User: My target is a bacterial acetyltransferase: MYANFNLTLVDDTYIYIGNSVMIGPNVTIATAGHPIEPGLRREVAQFNIPVHIEDNVWIGANSVVLPGVTIGENSVIGAGSVVTKDIPSNVVAVGNPCRVLREIGEHDREFYFKDRKVEGNVYSDQEEA

The starting minibinder is: MWNINLRRDEDGRLYLILRRDGEVVYQSEPGITQEEAADIAEEVINENSSSRVTLKGLTMILN

Structure prediction before any mutation:
Amino acid sequence: MYANFNLTLVDDTYIYIGNSVMIGPNVTIATAGHPIEPGLRREVAQFNIPVHIEDNVWIGANSVVLPGVTIGENSVIGAGSVVTKDIPSNVVAVGNPCRVLREIGEHDREFYFKDRKVEGNVYSDQEEA
Amino acid sequence: MWNINLRRDEDGRLYLILRRDGEVVYQSEPGITQEEAADIAEEVINENSSSRVTLKGLTMILN
């Protein structure tokens, strides 16, 4: 028995996952929720709000995306995050609740993960396409 | 509620299991690509649900 991928979609309404999106295992994307106020919860079964994951987003393993969230293009969601609000494009965001940690920048072009350096002409090949 | 489960067999070949509300509704043969798995999942979910998902651009990261 080998490690595997799981993605849970609570798909009571539209879930859009753009191009070149990467999702780690054990992520949940929810479009449905129940009212916070107990009386409303007894009267109304649930609400449904679409989720949008824009192009080139990377969602780390064990993250949860709540109803109505849009995650902007190119952004990275750290593993184990709970995304409660929209995330802008081109950021690294982490945590519960998920918060912008920093913008993606020149350091990330030179060091692809922590202190691991980019080698060769990877960017010129991709940019010419 | 859908669960998209992508697994490797002992030979490292990928296969897809789709569950709806905990019950298996689709299982592929081993040897599909993850692109094929995403396409199949999108098609099955959208044909069996009033909601819609788009999955064809998704890369599922396995460990």

How does it sit on the target?

Model: All structures and binding outcomes here come from prediction, not measurement. The binder's first strand pairs through backbone hydrogen bonds with target Phe5, Leu7 and Leu9. Its C-terminal loop runs along a second stretch, from target Ile15 to Ile23, while binder Leu6, Met60 and Leu62 gather around target Phe5.

User: If we introduce D39S+I61V, should we expect the binder to improve?

Model: No, expect no meaningful change, so the starting design remains the parent sequence. Binder position 39 lies in a helix with no stable target contact. Val61 gives up target Gly24 but still rests on Met22 and Ile23, apparently enough here.

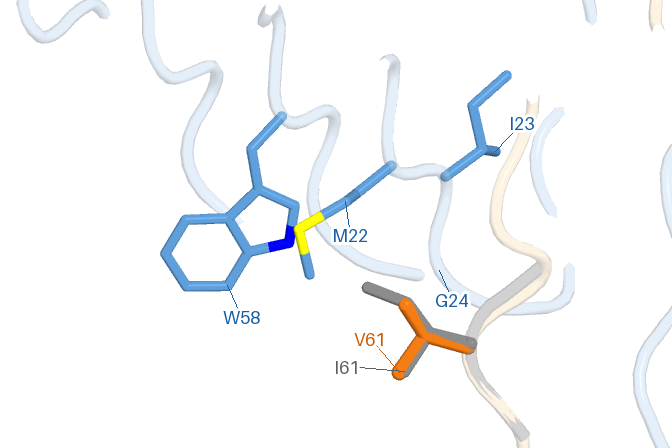
I61V near target Met22, Ile23 and Gly24, with the old side chain gray, the new one orange and target residues blue. Here and below, any dashes link polar atoms that lie close in one sampled model; the text counts only contacts that most of the models share.

User: Would M60Q+I61K outcompete the parent sequence?

Model: No, it is predicted to lose badly, and it cannot be placed reliably. The original loop residues cover target Phe5, Met22 and Ile23. Polar glutamine and charged lysine probably suit that greasy surface poorly, though their effects cannot be separated.

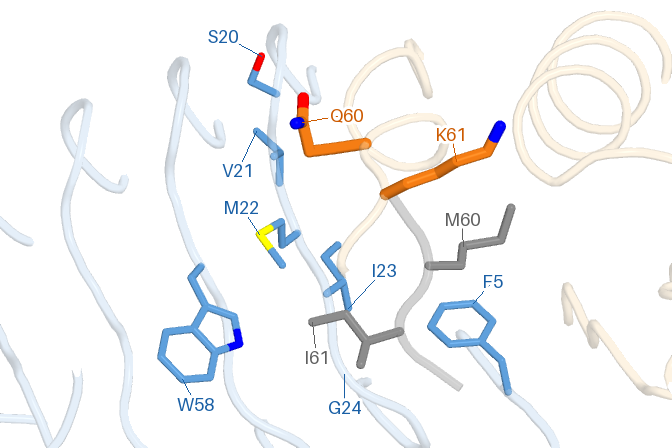
M60Q+I61K laid onto the earlier pose, near target Phe5, Met22 and Ile23.

User: Is N3F+M60F a weaker or stronger partner?

Model: Weaker, the prediction suggests. In the first strand, Asn3 hydrogen-bonds to target Thr8, whereas phenylalanine only leans on target Asn6. Phe60 touches target Phe5 as methionine does, making the lost polar bond a plausible cause.

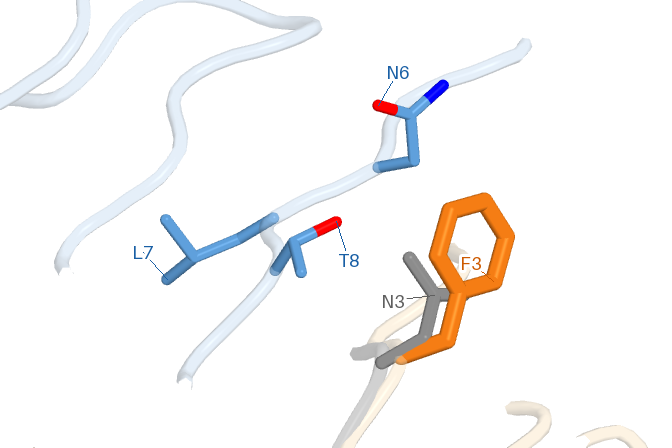
N3F beside target Asn6, Leu7 and Thr8.

User: Would N5I+T59R disrupt binding?

Model: No, it enhances predicted binding, and this design becomes the parent sequence. Ile5 trades the strand asparagine's hydrogen bonds for packing against target Asn6, to which binder Asn3 now bonds. In the loop, Arg59 retains backbone bonds to target Val21 and Ile23 and contact with Met22. Its long side chain may cover methionine better, but either substitution could be responsible.

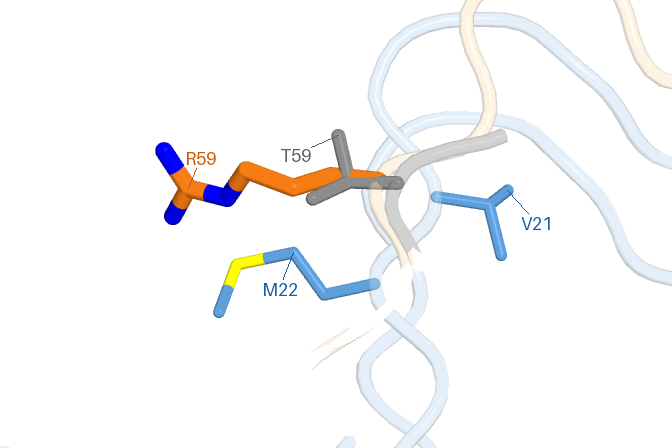
T59R beside target Val21 and Met22.

User: Should we expect an improvement from I4S+L58V?

Model: No, expect a large decline. Ser4 preserves strand pairing but loses isoleucine's packing against target Leu7 and Leu9. In the loop, Val58 touches target Ile17 and Ile23 instead of Val21 and Ile23. Both smaller side chains probably leave hydrophobic surface less well covered.

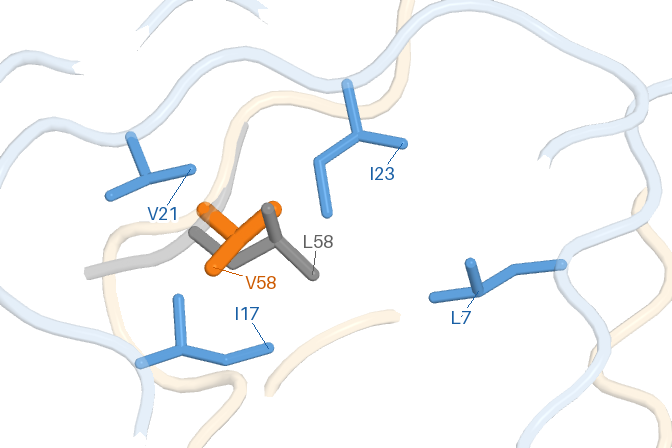
L58V among target Leu7, Ile17, Val21 and Ile23.

User: Would N3V+R7W+M60Y+L62N outcompete the parent sequence?

Model: No, it is expected to lose by a wide margin. Val3 cannot make asparagine's hydrogen bonds to target Asn6 and Thr8, and Asn62 only grazes target Asn4, where leucine packs. Trp7 exchanges target Tyr2 for target Met1, while Tyr60 stays on target Phe5. Lost bonds and lost packing may both contribute.

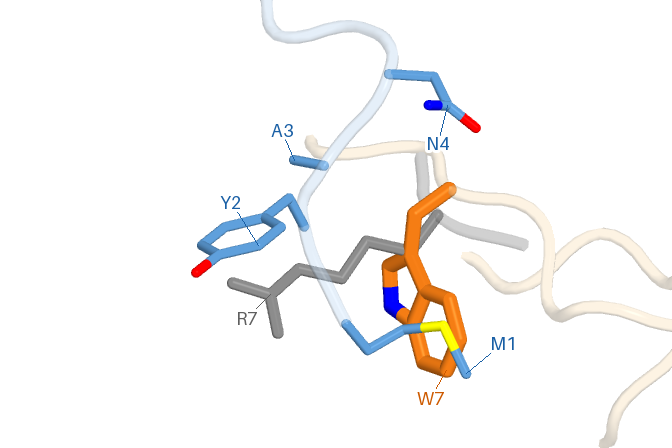
R7W near target Met1, Tyr2 and Ala3.

User: Does I4Y+M60L make a weaker or stronger partner?

Model: Much weaker, by prediction. Tyr4 keeps its backbone bond but no longer nestles against target Leu7 and Leu9, suggesting that a ring fits poorly there. Leu60 reaches target Phe5 and Leu7, yet the loop loses other contacts with target Ile17, Val21 and Met22.

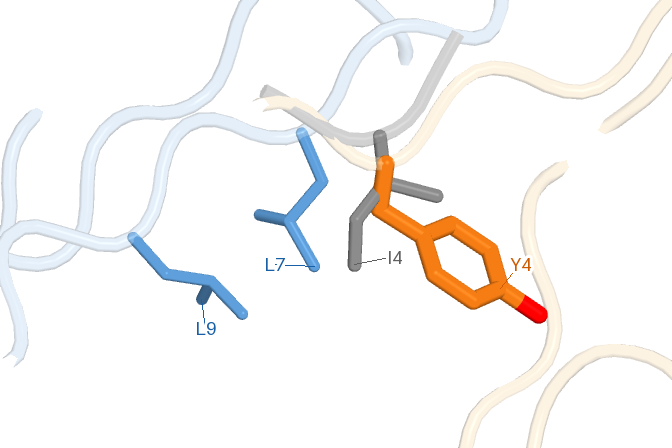
I4Y beside target Leu7 and Leu9.

User: Would I4F+M60W disrupt binding?

Model: Yes, predicted binding is severely disrupted, with no dependable bound arrangement. In the parent sequence, Ile4 and Met60 meet neighboring side chains of one target strand: Phe5, Leu7 and Leu9. Two bulky rings may overcrowd that region.

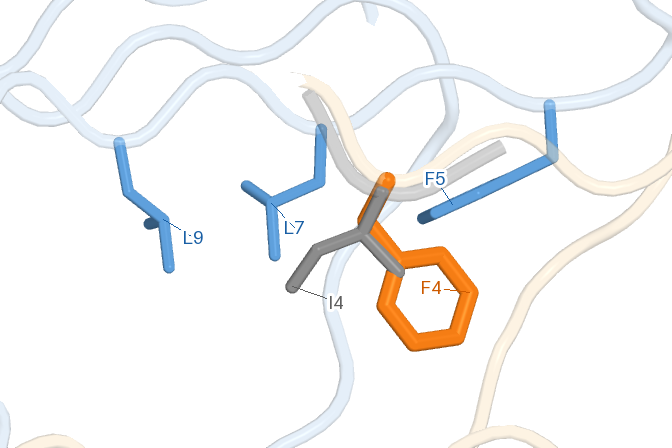
I4F near target Phe5, Leu7 and Leu9.

User: If we introduce L6Q+V53Y, should the binder improve?

Model: No, expect a steep decline. Gln6 maintains strand pairing but puts a polar amide against target Phe5. In the loop, Tyr53 lies on target Tyr14, abandoning valine's contact with target Ile15. Either change could spoil the hydrophobic fit.

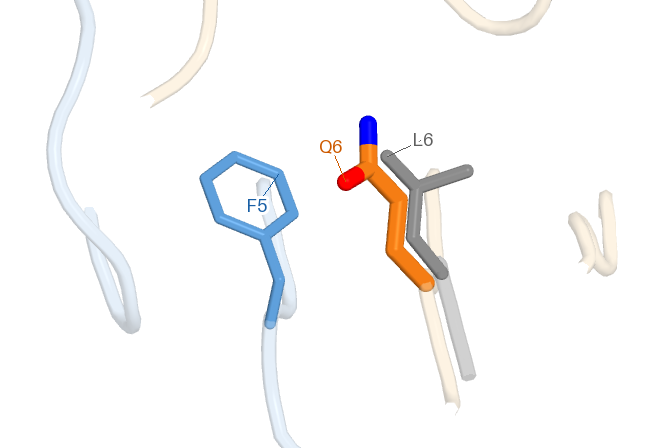
L6Q beside target Phe5.

User: Would M60F+I61W outcompete the parent sequence?

Model: Yes, it is predicted to, and both substitutions carry forward. Phe60 offers target Phe5 an aromatic partner. Trp61 keeps contact with target Met22 and Trp58 and the backbone bond to Ile23, though it stops packing against Ile23. Binder Arg52 also gains a bond to the backbone of target Asp12. Aromatic packing may help, but neither ring can take sole credit.

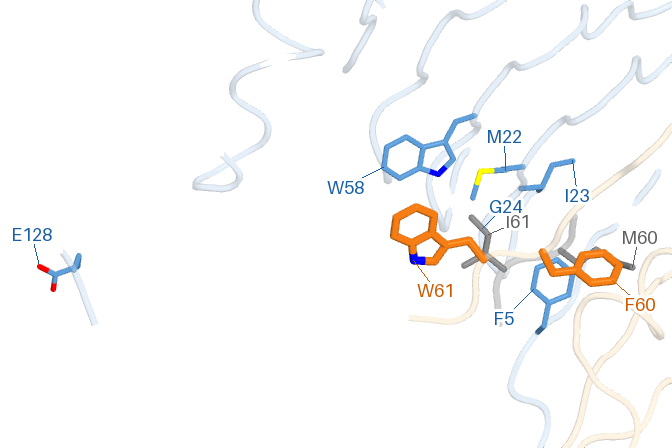
M60F+I61W near target Phe5, Met22, Ile23 and Trp58.

User: Is R52E+K56T a weaker or stronger partner?

Model: Far weaker in the model, and the binder shifts position. Glu52 brings negative charge close to target Asp11 and Asp12, probably causing repulsion where arginine is complementary. Thr56 pairs with target Met1, replacing lysine's backbone bonds to target Ile17, Asn19 and Ser20.

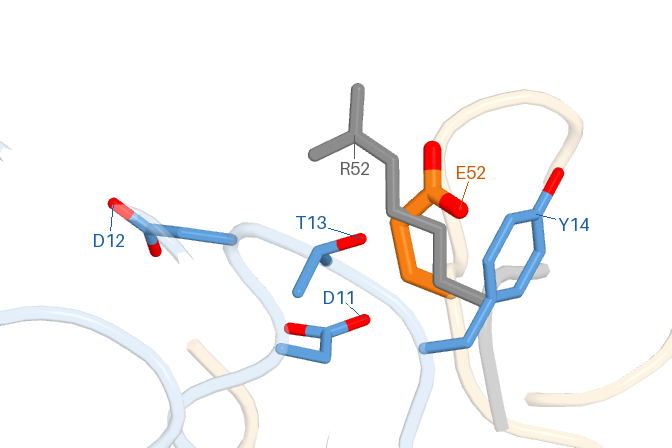
R52E beside target Asp11, Asp12, Thr13 and Tyr14.

User: Would N3T+R8V disrupt binding?

Model: Yes, predicted binding falls sharply. Although polar, Thr3 does not reproduce asparagine's hydrogen bonds to target Asn6 and Thr8, perhaps for lack of reach. Binder position 8, further along the strand, hardly meets the target with either residue. That points toward position 3 without proving it.

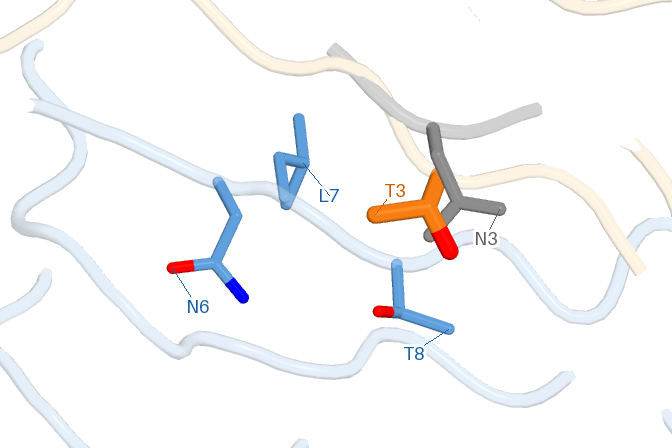
N3T beside target Asn6, Leu7 and Thr8.

User: Should we expect I5N+S50K+G57N+W61V to improve the binder?

Model: Yes, improvement is expected, making this the parent sequence. The restored Asn5 bonds to the backbone of target Phe5, where isoleucine now makes only glancing contact. Val61 leaves target Trp58 but recovers packing on Ile23. Lys50 brushes target Asp11, possibly adding charge attraction, and Asn57 keeps glycine's backbone bond to target Ser20. The gain belongs to the combination.

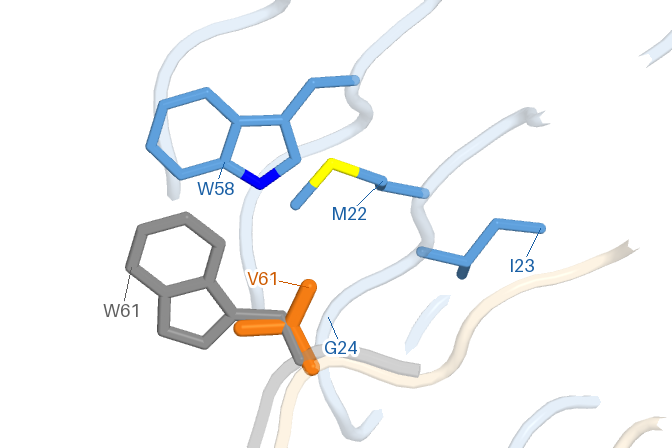
W61V near target Met22, Ile23 and Trp58.

User: Would R7L+V53A+K56P+F60L outcompete the parent sequence?

Model: No, it is predicted to fall far behind, and its placement is uncertain. Proline lacks the amide hydrogen used in backbone pairing, a risk where Lys56 pairs with target Ser20. Alanine probably cannot fill valine's place against target Leu9 and Ile15. The leucines also replace residues resting on target Ala3 and Phe5, so several causes are possible.

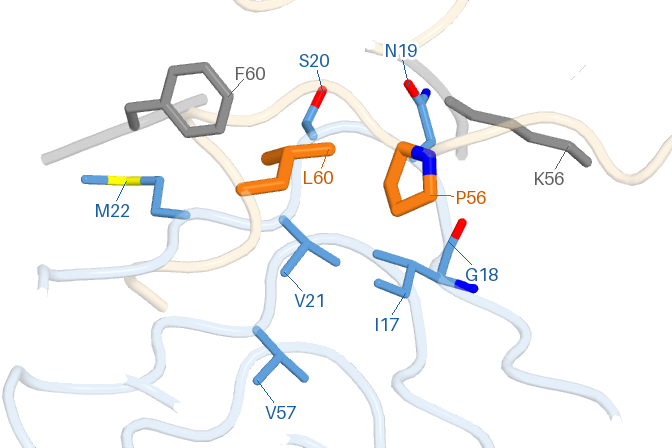
K56P+F60L laid onto the earlier pose, near target Ile17 through Met22.

User: Is M1Y+L62R a weaker or stronger partner?

Model: Much weaker, as modelled. At the binder's N-terminus, tyrosine keeps target Val10 but loses Thr8 and a hydrogen bond to Asp11. Near the other end, Arg62 leaves target Phe5 and only skims Pro25. Both ends seem to lose useful packing.

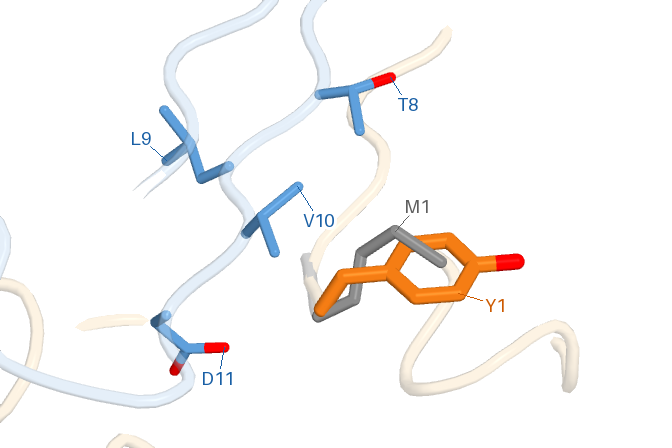
M1Y beside target Thr8, Val10 and Asp11.

User: Would N57G+R59I+F60M+V61I disrupt binding?

Model: Yes, a large loss is predicted, which the local contacts do not explain. The loop keeps its backbone pairing, Met60 still meets target Phe5, and the isoleucines add packing on target Ser20 and Gly24. Farther away, binder Met1 loses a hydrogen bond and Arg20 a salt bridge, both with target Asp11, which may matter.

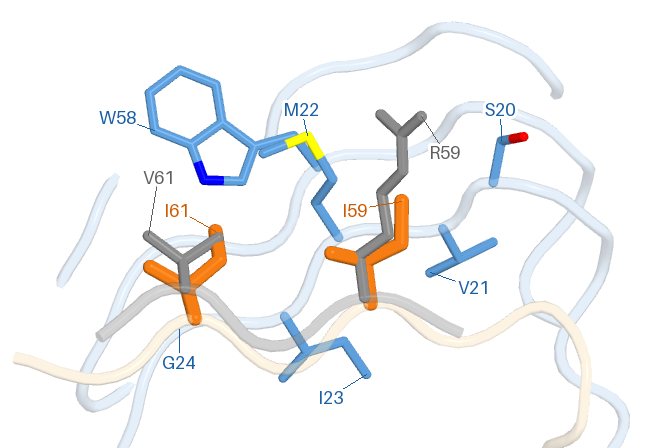
R59I+V61I near target Ser20, Met22, Ile23 and Gly24.

User: If we introduce D39S+N57G+R59I+V61I, should we expect improvement?

Model: No, expect a large decline, even with Phe60 retained. Ser39 has no lasting target contact, Gly57 still pairs with target Ser20, and both isoleucines add contacts. However, binder Met1 loses its bond to target Asp11, Trp2 its packing on target Leu9, and Asn3 its bond to target Asn6. The shared N57G+R59I+V61I is the likely liability, though the mechanism is unclear.

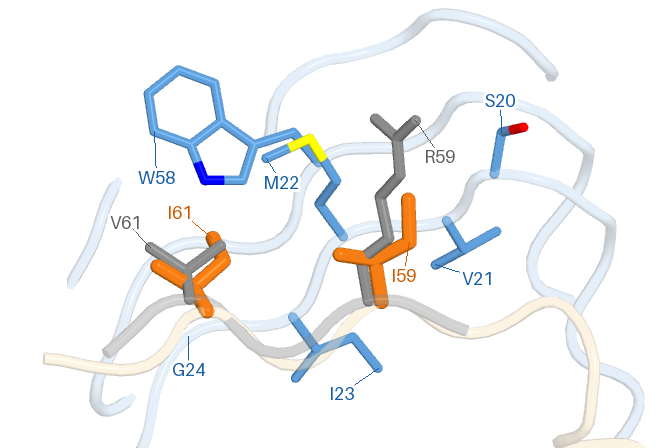
R59I+V61I near target Ser20, Met22, Gly24 and Trp58.

User: Which design is best overall?

Model: The one produced by I5N+S50K+G57N+W61V: MWNINLRRDEDGRLYLILRRDGEVVYQSEPGITQEEAADIAEEVINENSKSRVTLKNLRFVLN

Its net difference from the start is S50K+G57N+T59R+M60F+I61V. It is predicted to bind far better than the starting design, with a confidently modelled interface.

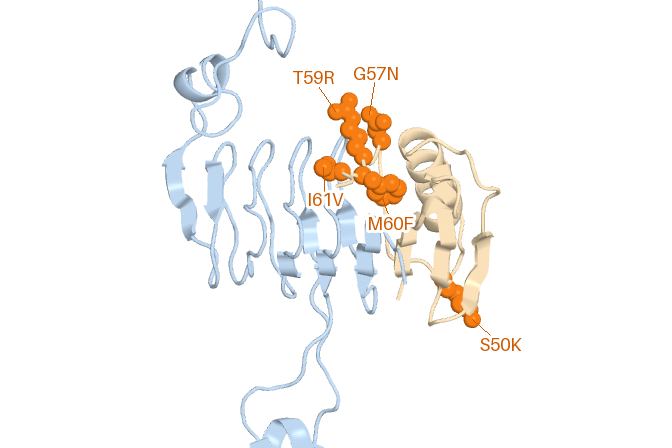
The final complex, with the target pale blue, the binder pale orange and side chains that differ from the start as orange spheres.

User: What does this target want from a binder?

Model: The predictions favor backbone pairing along two target stretches: the binder's first strand against target Asn4 through Leu9, and its C-terminal loop against target Ile15 through Ile23.

They also favor medium-sized hydrophobic side chains along those stretches, with binder Ile4 on target Leu7, Val53 on target Leu9 and Ile15, and Leu58 on target Val21 and Ile23. Binder Leu6, Phe60 and Leu62 surround target Phe5. Binder position 61, beside target Met22, accommodates isoleucine, valine or tryptophan, depending on the accompanying residues.

Among polar residues, the favored pattern has binder Asn3 bonding to target Asn6 and Thr8, Arg20 and Arg52 near the target's acidic Asp11, and Arg59 lying along target Met22.

The predictions disfavor designs that replace binder Asn3, put serine or a ring at position 4, bring polar groups against target Phe5, place an acid at binder position 52, or insert proline into the paired loop. N57G+R59I+V61I also fares poorly despite its added contacts. Because the substitutions come in groups, these preferences for individual positions remain inferences.